Mutating a nanobody against an Escherichia coli PapB/FocB family regulator

The target, a fimbrial expression transcriptional regulator: MCKDDTKCCPKINSNELYPGGVDEKHFLLLVSIAPIYSVNVYKSLRAYFVEGRSRRYICDNYKINNGYLTVSINKINNLHRSLIRILRYYV

The starting nanobody: QVQLVESGGGLVQAGGSLRLSCAASGITFSYMFGAWYRQDPGKQRALVARINLFGFAMYDDSVKGRFTISRDNAKNTVHLQMNSLKPEDTAVYYCNAFDISTVSEYWGQGTQVTVSS

Predicted complex (target, then binder):
């Protein structure tokens, strides 16, 4: 899904998910299998991946420090990378 | 046609317990990311608890330790066990499901939970 651009957005085939580069349904699919135990962490990750908010904004507006936010972001990106490696065995 | 049917809401005194149930038809919860949301008057629905495919449960801080979300794949249901209820837990509770096989989201009609002092 592309906004205000005649060129379509890149497909999710890179090794890293960037801030604001994940649509809502994609994020929900990732969280459907990720070990996230706190609604606050979930909201922080959504703000980062879906809304494209800065780390500073997230730390200021949610009860999460930057170190823990980084760990949580890496958890999602590690899952993403694993899914990319597995995909060839299902297509 | 997918339907989510909630049950188990009602009136309870503070300190009491309720068990909310959400039964699905037209889909199976084994392929679903199940959740309970609440809605206070004049506010948007807020996520209370969510359980993923592997059974990882997340909770809002205000209910952690008091509420337990669970899934029964054999009965195709998701539950919210609500213990140590407080008046501030009063709200309409909605079952929500995200079906990963069709990438689709579904909502129940809501069930009222009222906790009296």
């Amino acid at each position: 899904m592309c906004k205000d651009d005649t060129k379509c957005c890149p497909k999710i085939n890179s090794n890293e998910l960037y801030p604001g580069g994940v649509d809502e349904k994609h994020f929900l699919l990732l969280v459907s299998i990720a070990p996230i135990y706190s609604v606050n962490v979930y909201k922080s990750l959504r703000a980062y991946f879906v809304e494209g908010r800065s780390r500073r904004y997230i730390c200021d507006n949610y009860k999460i420090n930057n170190g823990y936010l980084t760990v949580s972001i890496n958890k999602i990106n590690n899952l993403h990378r694993s899914l990319i490696r597995i995909l060839r065995y299902y297509v | 046609q997918v339907q989510l049917v909630e049950s188990g809401g009602g009136l309870v005194q503070a300190g009491g317990s309720l068990r909310l149930s959400c039964a699905a038809s037209g889909i199976t919860f084994s392929y679903m990311f199940g959740a309970w949301y609440r809605q206070d008057p004049g506010k948007q629905r807020a996520l209370v608890a969510r359980i993923n495919l592997f059974g990882f449960a997340m909770y809002d801080d205000s209910v952690k330790g008091r509420f337990t979300i669970s899934r029964d794949n054999a009965k195709n249901t998701v539950h919210l066990q609500m213990n140590s209820l407080k008046p501030e837990d009063t709200a309409v509770y909605y079952c929500n499901a995200f079906d990963i096989s069709t990438v689709s989201e579904y909502w129940g009609q809501g069930t009222q939970v009222t906790v009296s002092s």

The site comprises the target's helical Lys25, Leu28, Leu29, Val31, Ser32 and Ile33, a loop from Ala34 to Ser38, and helical Val39 and Tyr42. Residues are numbered sequentially, without an antibody scheme. All structures and binding effects here come from computation, not measurement. Each round mutates the incumbent, the best design so far, and is compared with it.

What does p.Tyr59Asn do in CDR2? The binder's Tyr59 forms backbone-to-backbone hydrogen bonds with target Tyr37 and Val39. Predicted binding is reduced, and no reliable pose emerges. Asparagine has the same backbone groups, so the tyrosine side chain may help position them.

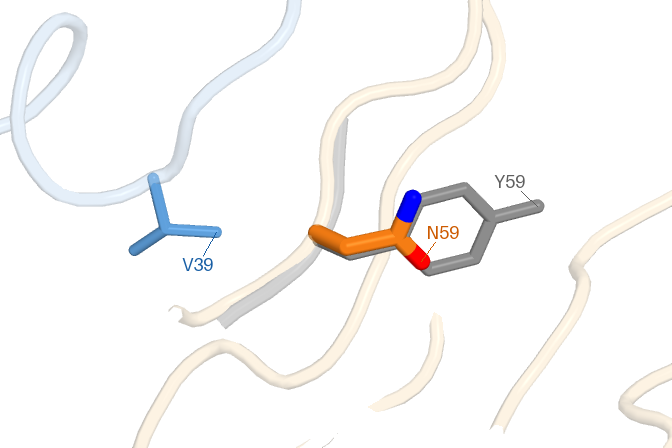
Position 59 in p.Tyr59Asn near target Val39, with the old side chain gray, the new one orange and the target blue. The close-ups each come from a single predicted structure, whose polar contacts are dashed; some don't hold up in repeat predictions, and the text doesn't count them.

How does p.Met58Asp fare next door? The binder's Met58 lies against target Ile36, Tyr37, Ser38, Val39 and Tyr42. Predicted affinity is lower, and the variant cannot be placed with confidence. A short, charged side chain probably suits this largely hydrophobic patch poorly.

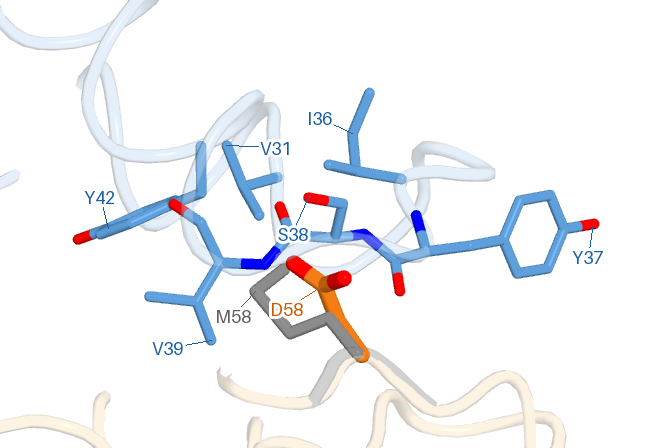
The p.Met58Asp variant laid onto the earlier pose, by target Val31, Ile36 to Val39 and Tyr42.

What comes of adding a hydroxyl with p.Phe56Tyr? This CDR2 ring rests on the target loop at Ala34, Pro35 and Tyr37. Predicted binding is essentially unchanged, so the incumbent stays. Tyrosine touches the same residues, suggesting that its hydroxyl adds little.

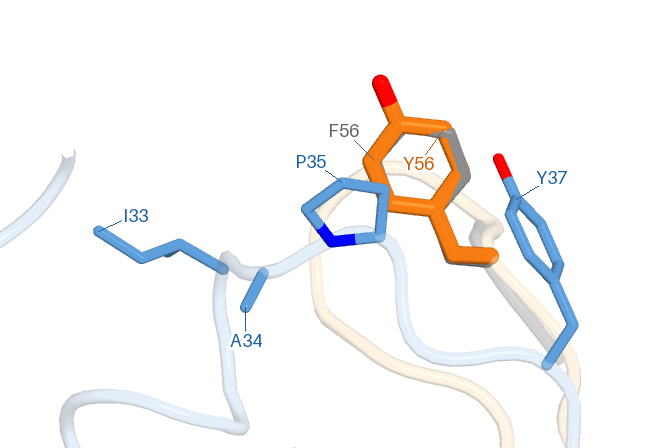
A view of p.Phe56Tyr with target Ile33, Ala34, Pro35 and Tyr37.

Does side-chain branching matter in p.Leu53Ile? In CDR2, Leu53 hydrogen-bonds through its backbone to that of target Ser32. Predicted affinity is about the same, and the mutation is not kept. Isoleucine retains the bond and reaches target Ile33, while the binder's Asn52 loses its bond to the Val31 backbone. Gain and loss may cancel.

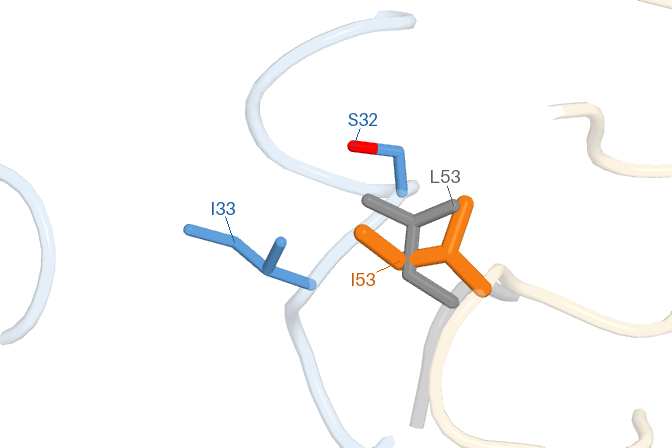
The p.Leu53Ile site beside target Ser32 and Ile33.

What if p.Phe33Tyr, p.Asn52Phe and p.Tyr59Arg come together? Phe33 in CDR1 contacts target Leu28 and Ser32. Asn52 in CDR2 touches Ser32 and hydrogen-bonds to the backbone of target Val31, Ser32 and Ala34, while Tyr59 pairs with Tyr37 and Val39. The variant is a poorer predicted binder, with no dependable pose. Phenylalanine cannot replace asparagine's side-chain hydrogen bonds, but no single mutation can be blamed.

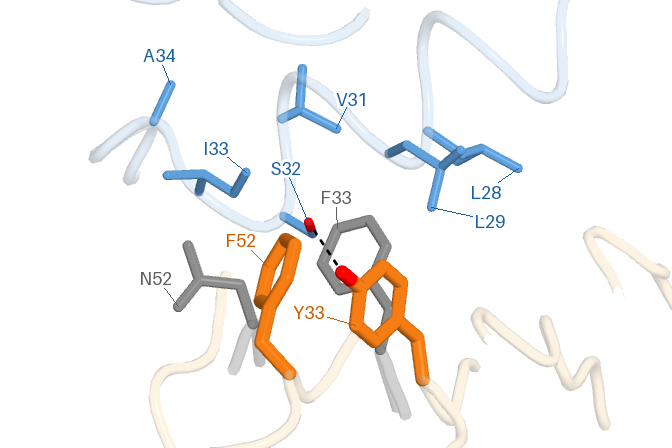
The p.Phe33Tyr and p.Asn52Phe sites with target Leu28, Leu29 and Val31 to Ala34.

What happens in CDR3 with p.Phe98Leu? Phe98 sits against target Leu28 and Leu29. Predicted binding is improved, making this the incumbent. Leu98 keeps only Leu28, which the binder's Ile100 and Val103 now also reach. A backbone hydrogen bond to target Lys25 passes from Val103 to Ser101, and framework Leu47 leaves target Tyr42. The smaller side chain may let CDR3 settle around Leu28.

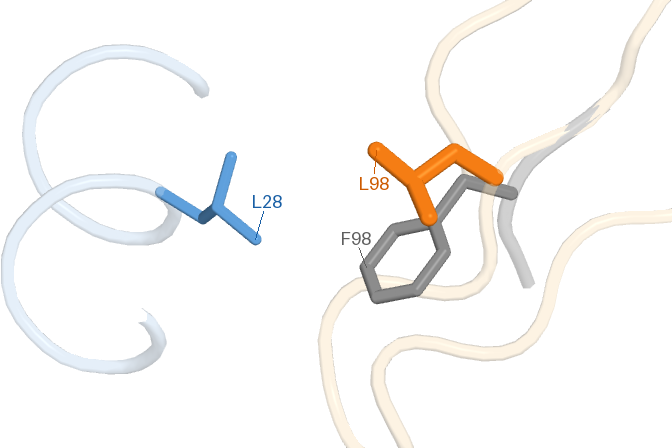
The p.Phe98Leu site at target Leu28, with the old binder laid onto the new pose.

What is the effect of p.Arg50Gln? In the incumbent, this CDR2 arginine only grazes target Tyr42. The variant is expected to be a weaker binder. Glutamine brushes Tyr42 just as lightly, so the contacts do not explain the difference.

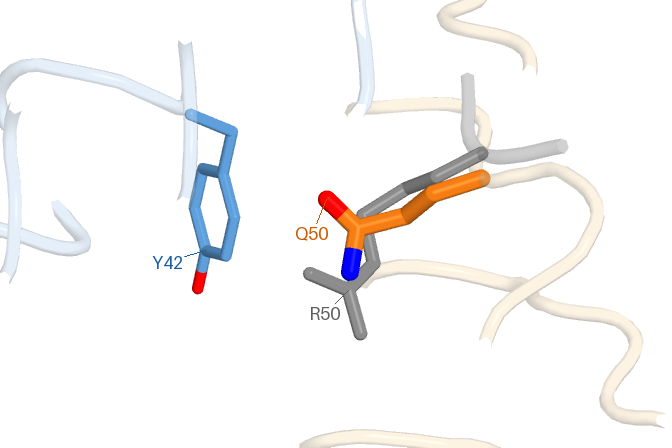
A close-up of p.Arg50Gln and target Tyr42.

And p.Phe33Leu, in CDR1? The binder's Phe33 now meets target Leu28, Val31 and Ser32. Predicted affinity is higher, and the mutation joins the incumbent. Leu33 touches only Ser32, and Ile100 and Val103 lose contact with Leu28. Less bulk may ease the fit against the helix, although the contacts alone offer no explanation.

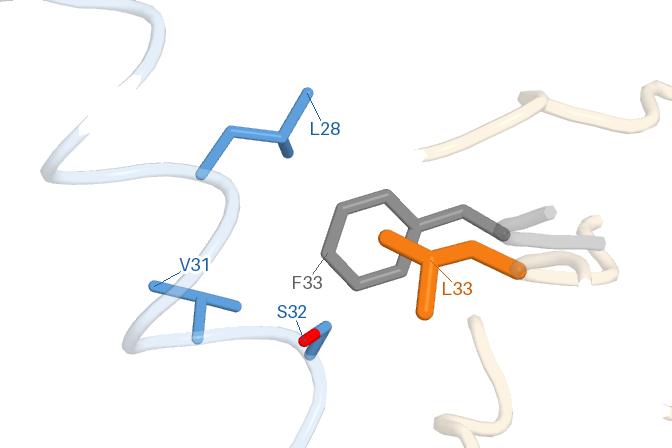
The p.Phe33Leu site facing target Leu28, Val31 and Ser32.

What follows from moving a methyl group with p.Ile100Leu? In CDR3, Ile100 leans on target Leu29 and Ser32. Predicted binding is sharply reduced. Leucine has the same partners, which leaves the result unexplained, though isoleucine's branch close to the backbone may matter for the loop's shape.

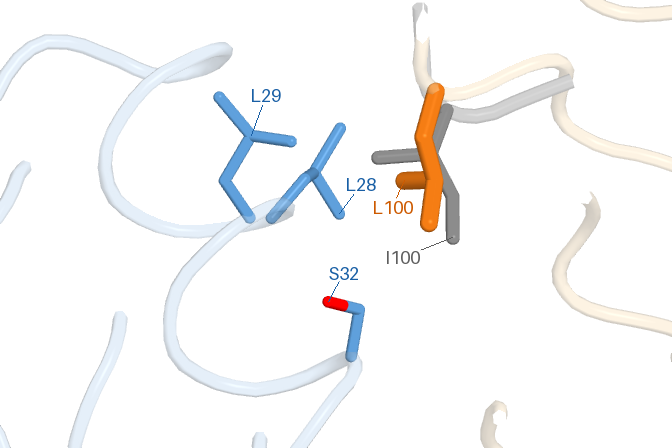
A view of p.Ile100Leu with target Leu28, Leu29 and Ser32.

What does p.Gly34Met bring to CDR1? The binder's Gly34 has no lasting contact with the target. The mutation is predicted to diminish binding. Methionine makes no steady contact either, so any effect is probably indirect, perhaps crowding within the nanobody.

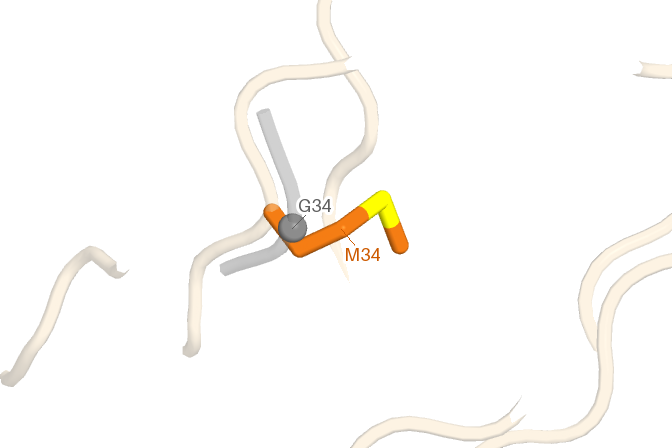
The p.Gly34Met site, with no target residue near enough to draw.

How does a charge behave in p.Leu53Glu? Leu53 now rests on target Ser32 as well as bonding to its backbone. The result is a much poorer predicted binder. Glu53 hardly reaches Ser32, and the binder's Asn52 loses its bonds to the Val31 and Ala34 backbone. Since isoleucine is tolerated, a nonpolar side chain here seems to help seat CDR2.

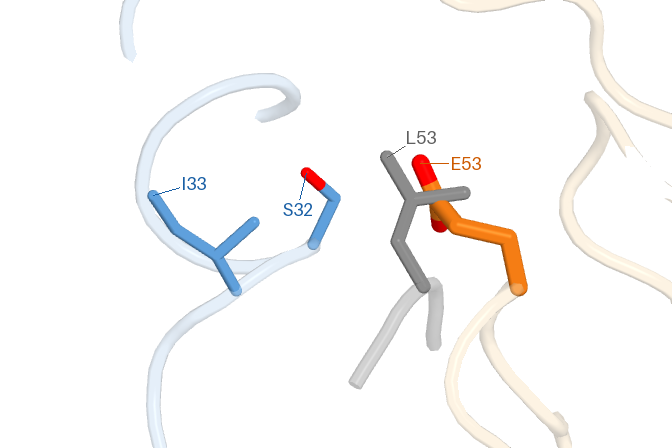
A close-up of p.Leu53Glu by target Ser32 and Ile33.

What do p.Thr28Ser, p.Tyr31Asp and p.Phe54Ile do together? The binder's Thr28 and Tyr31 in CDR1 make no persistent target contact, while Phe54 in CDR2 lies on target Ile33. The combination is predicted to boost binding, and all three enter the incumbent. Ile54 still meets Ile33, Ser28 and Asp31 have no steady partners, and Val103 regains target Leu28. Which mutation is responsible is unknown.

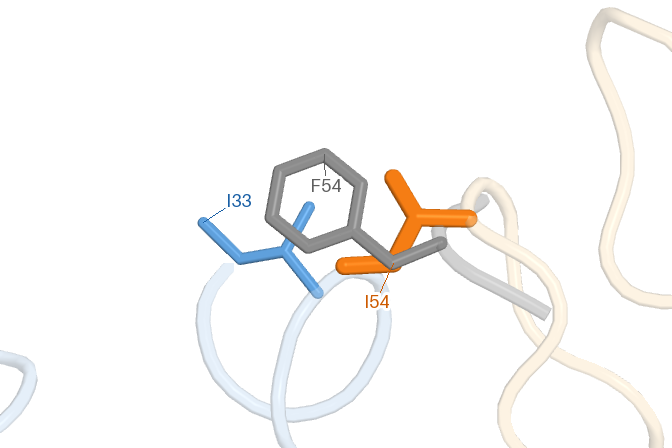
The p.Phe54Ile site against target Ile33.

How does the aromatic ring of p.Ile100Tyr fare? The binder's Ile100 now contacts target Leu28, Leu29 and Ser32. Predicted affinity is lower. Tyrosine keeps those partners, but framework Lys64 loses contact with target Ser38. Taken with the leucine result, this suggests that isoleucine's particular shape matters.

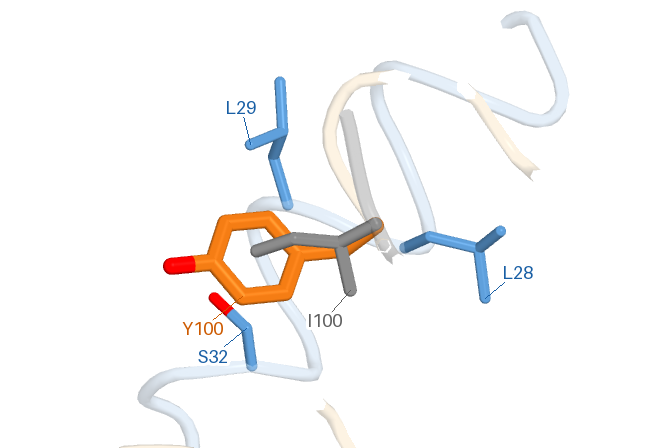
A view of p.Ile100Tyr with target Leu28, Leu29 and Ser32.

What about p.Tyr59Met? Tyr59 still pairs its backbone with target Tyr37 and Val39. This variant is expected to be a weaker binder. Met59 preserves the pairing, so those bonds do not account for the loss. As with asparagine, support from the tyrosine side chain may be missing.

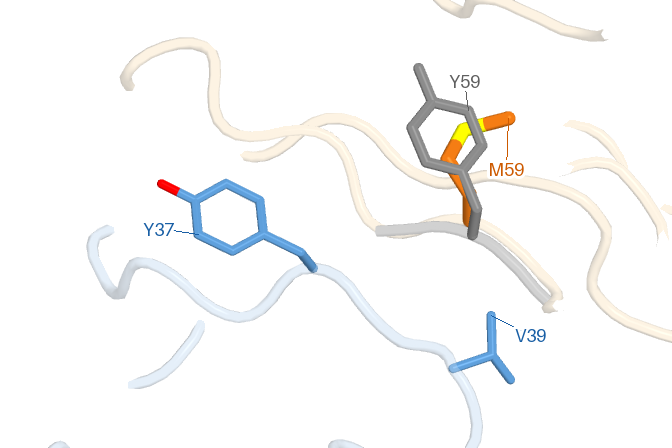
The p.Tyr59Met site alongside target Tyr37 and Val39.

How does p.Met58Asp play out in the present incumbent? Met58 still spans target Ile36 to Val39 and Tyr42. Predicted binding is greatly reduced, and the pose is again uncertain. The likely cost, as before, is exchanging nonpolar packing for a charge that is hard to bury.

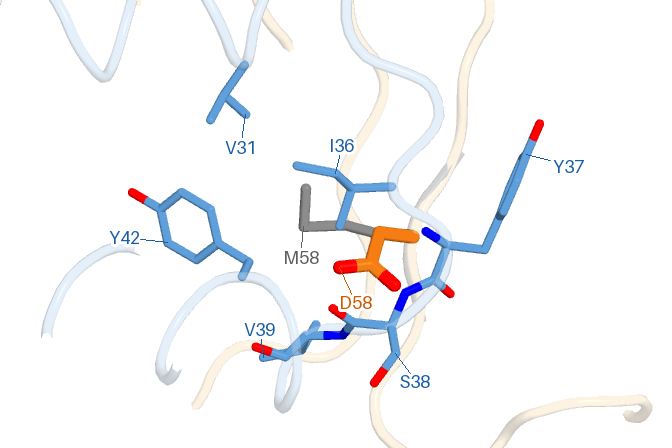
The p.Met58Asp variant overlaid on the earlier pose, near target Val31, Ile36 to Val39 and Tyr42.

What results from combining p.Ala57Pro, p.Met58Phe and p.Tyr59Gly? In CDR2, Ala57 skims target Ile36 and Tyr37, Met58 covers Ile36 to Val39 and Tyr42, and Tyr59 bonds to the Tyr37 and Val39 backbone. Predicted affinity is far lower, with no trustworthy pose. Rigid proline, bulky phenylalanine and flexible glycine could each disturb this strand, and their effects cannot be separated.

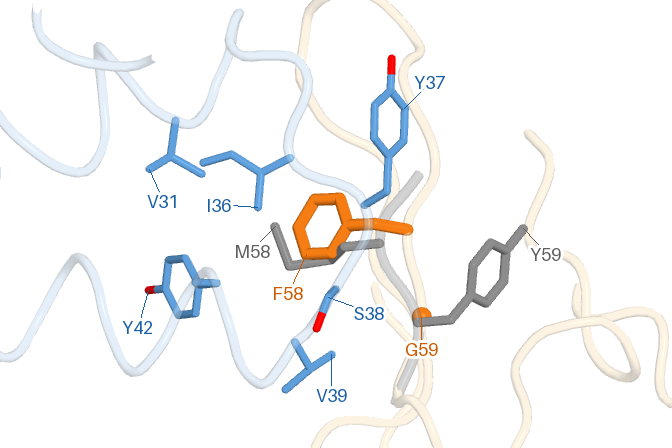
The p.Met58Phe and p.Tyr59Gly sites laid onto the earlier pose, by target Val31, Ile36 to Val39 and Tyr42.

The best design overall carries p.Thr28Ser, p.Tyr31Asp, p.Phe33Leu, p.Phe54Ile and p.Phe98Leu. It is a far better predicted binder than the start, although its interface is modelled with only moderate confidence.

Its sequence: QVQLVESGGGLVQAGGSLRLSCAASGISFSDMLGAWYRQDPGKQRALVARINLIGFAMYDDSVKGRFTISRDNAKNTVHLQMNSLKPEDTAVYYCNALDISTVSEYWGQGTQVTVSS

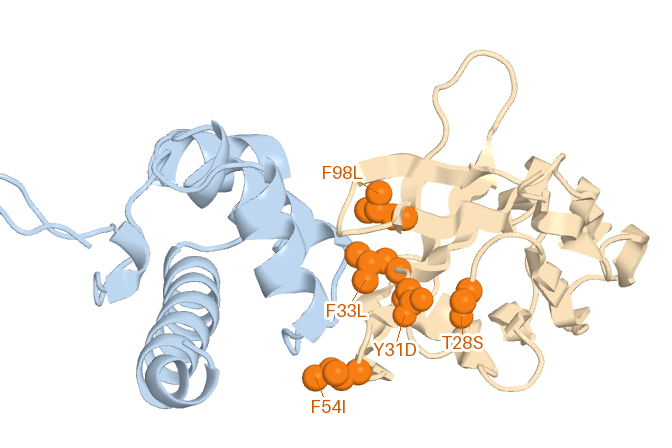
The final complex, with the target pale blue, the binder pale orange and the changed side chains as orange spheres.

What, then, does this target want from a binder? Along its loop, the predictions favor an aromatic ring at binder position 56, methionine at 58, and tyrosine at 59 with its backbone paired to the target's. Where the helix ends, they favor a nonpolar residue at 53, alongside the retained hydrogen bonds of Asn52 and a hydrophobic side chain at 54 on target Ile33. Against target Leu28, Leu29 and Ser32, they prefer leucine to phenylalanine at binder positions 33 and 98, and specifically isoleucine at 100, with Val103 nearby. They also favor keeping the binder's Gly34 and Arg50, despite little direct contact. They argue against acidic residues at 53 or 58, replacing Tyr59, and assuming that a similar side chain or a wider set of contacts is enough.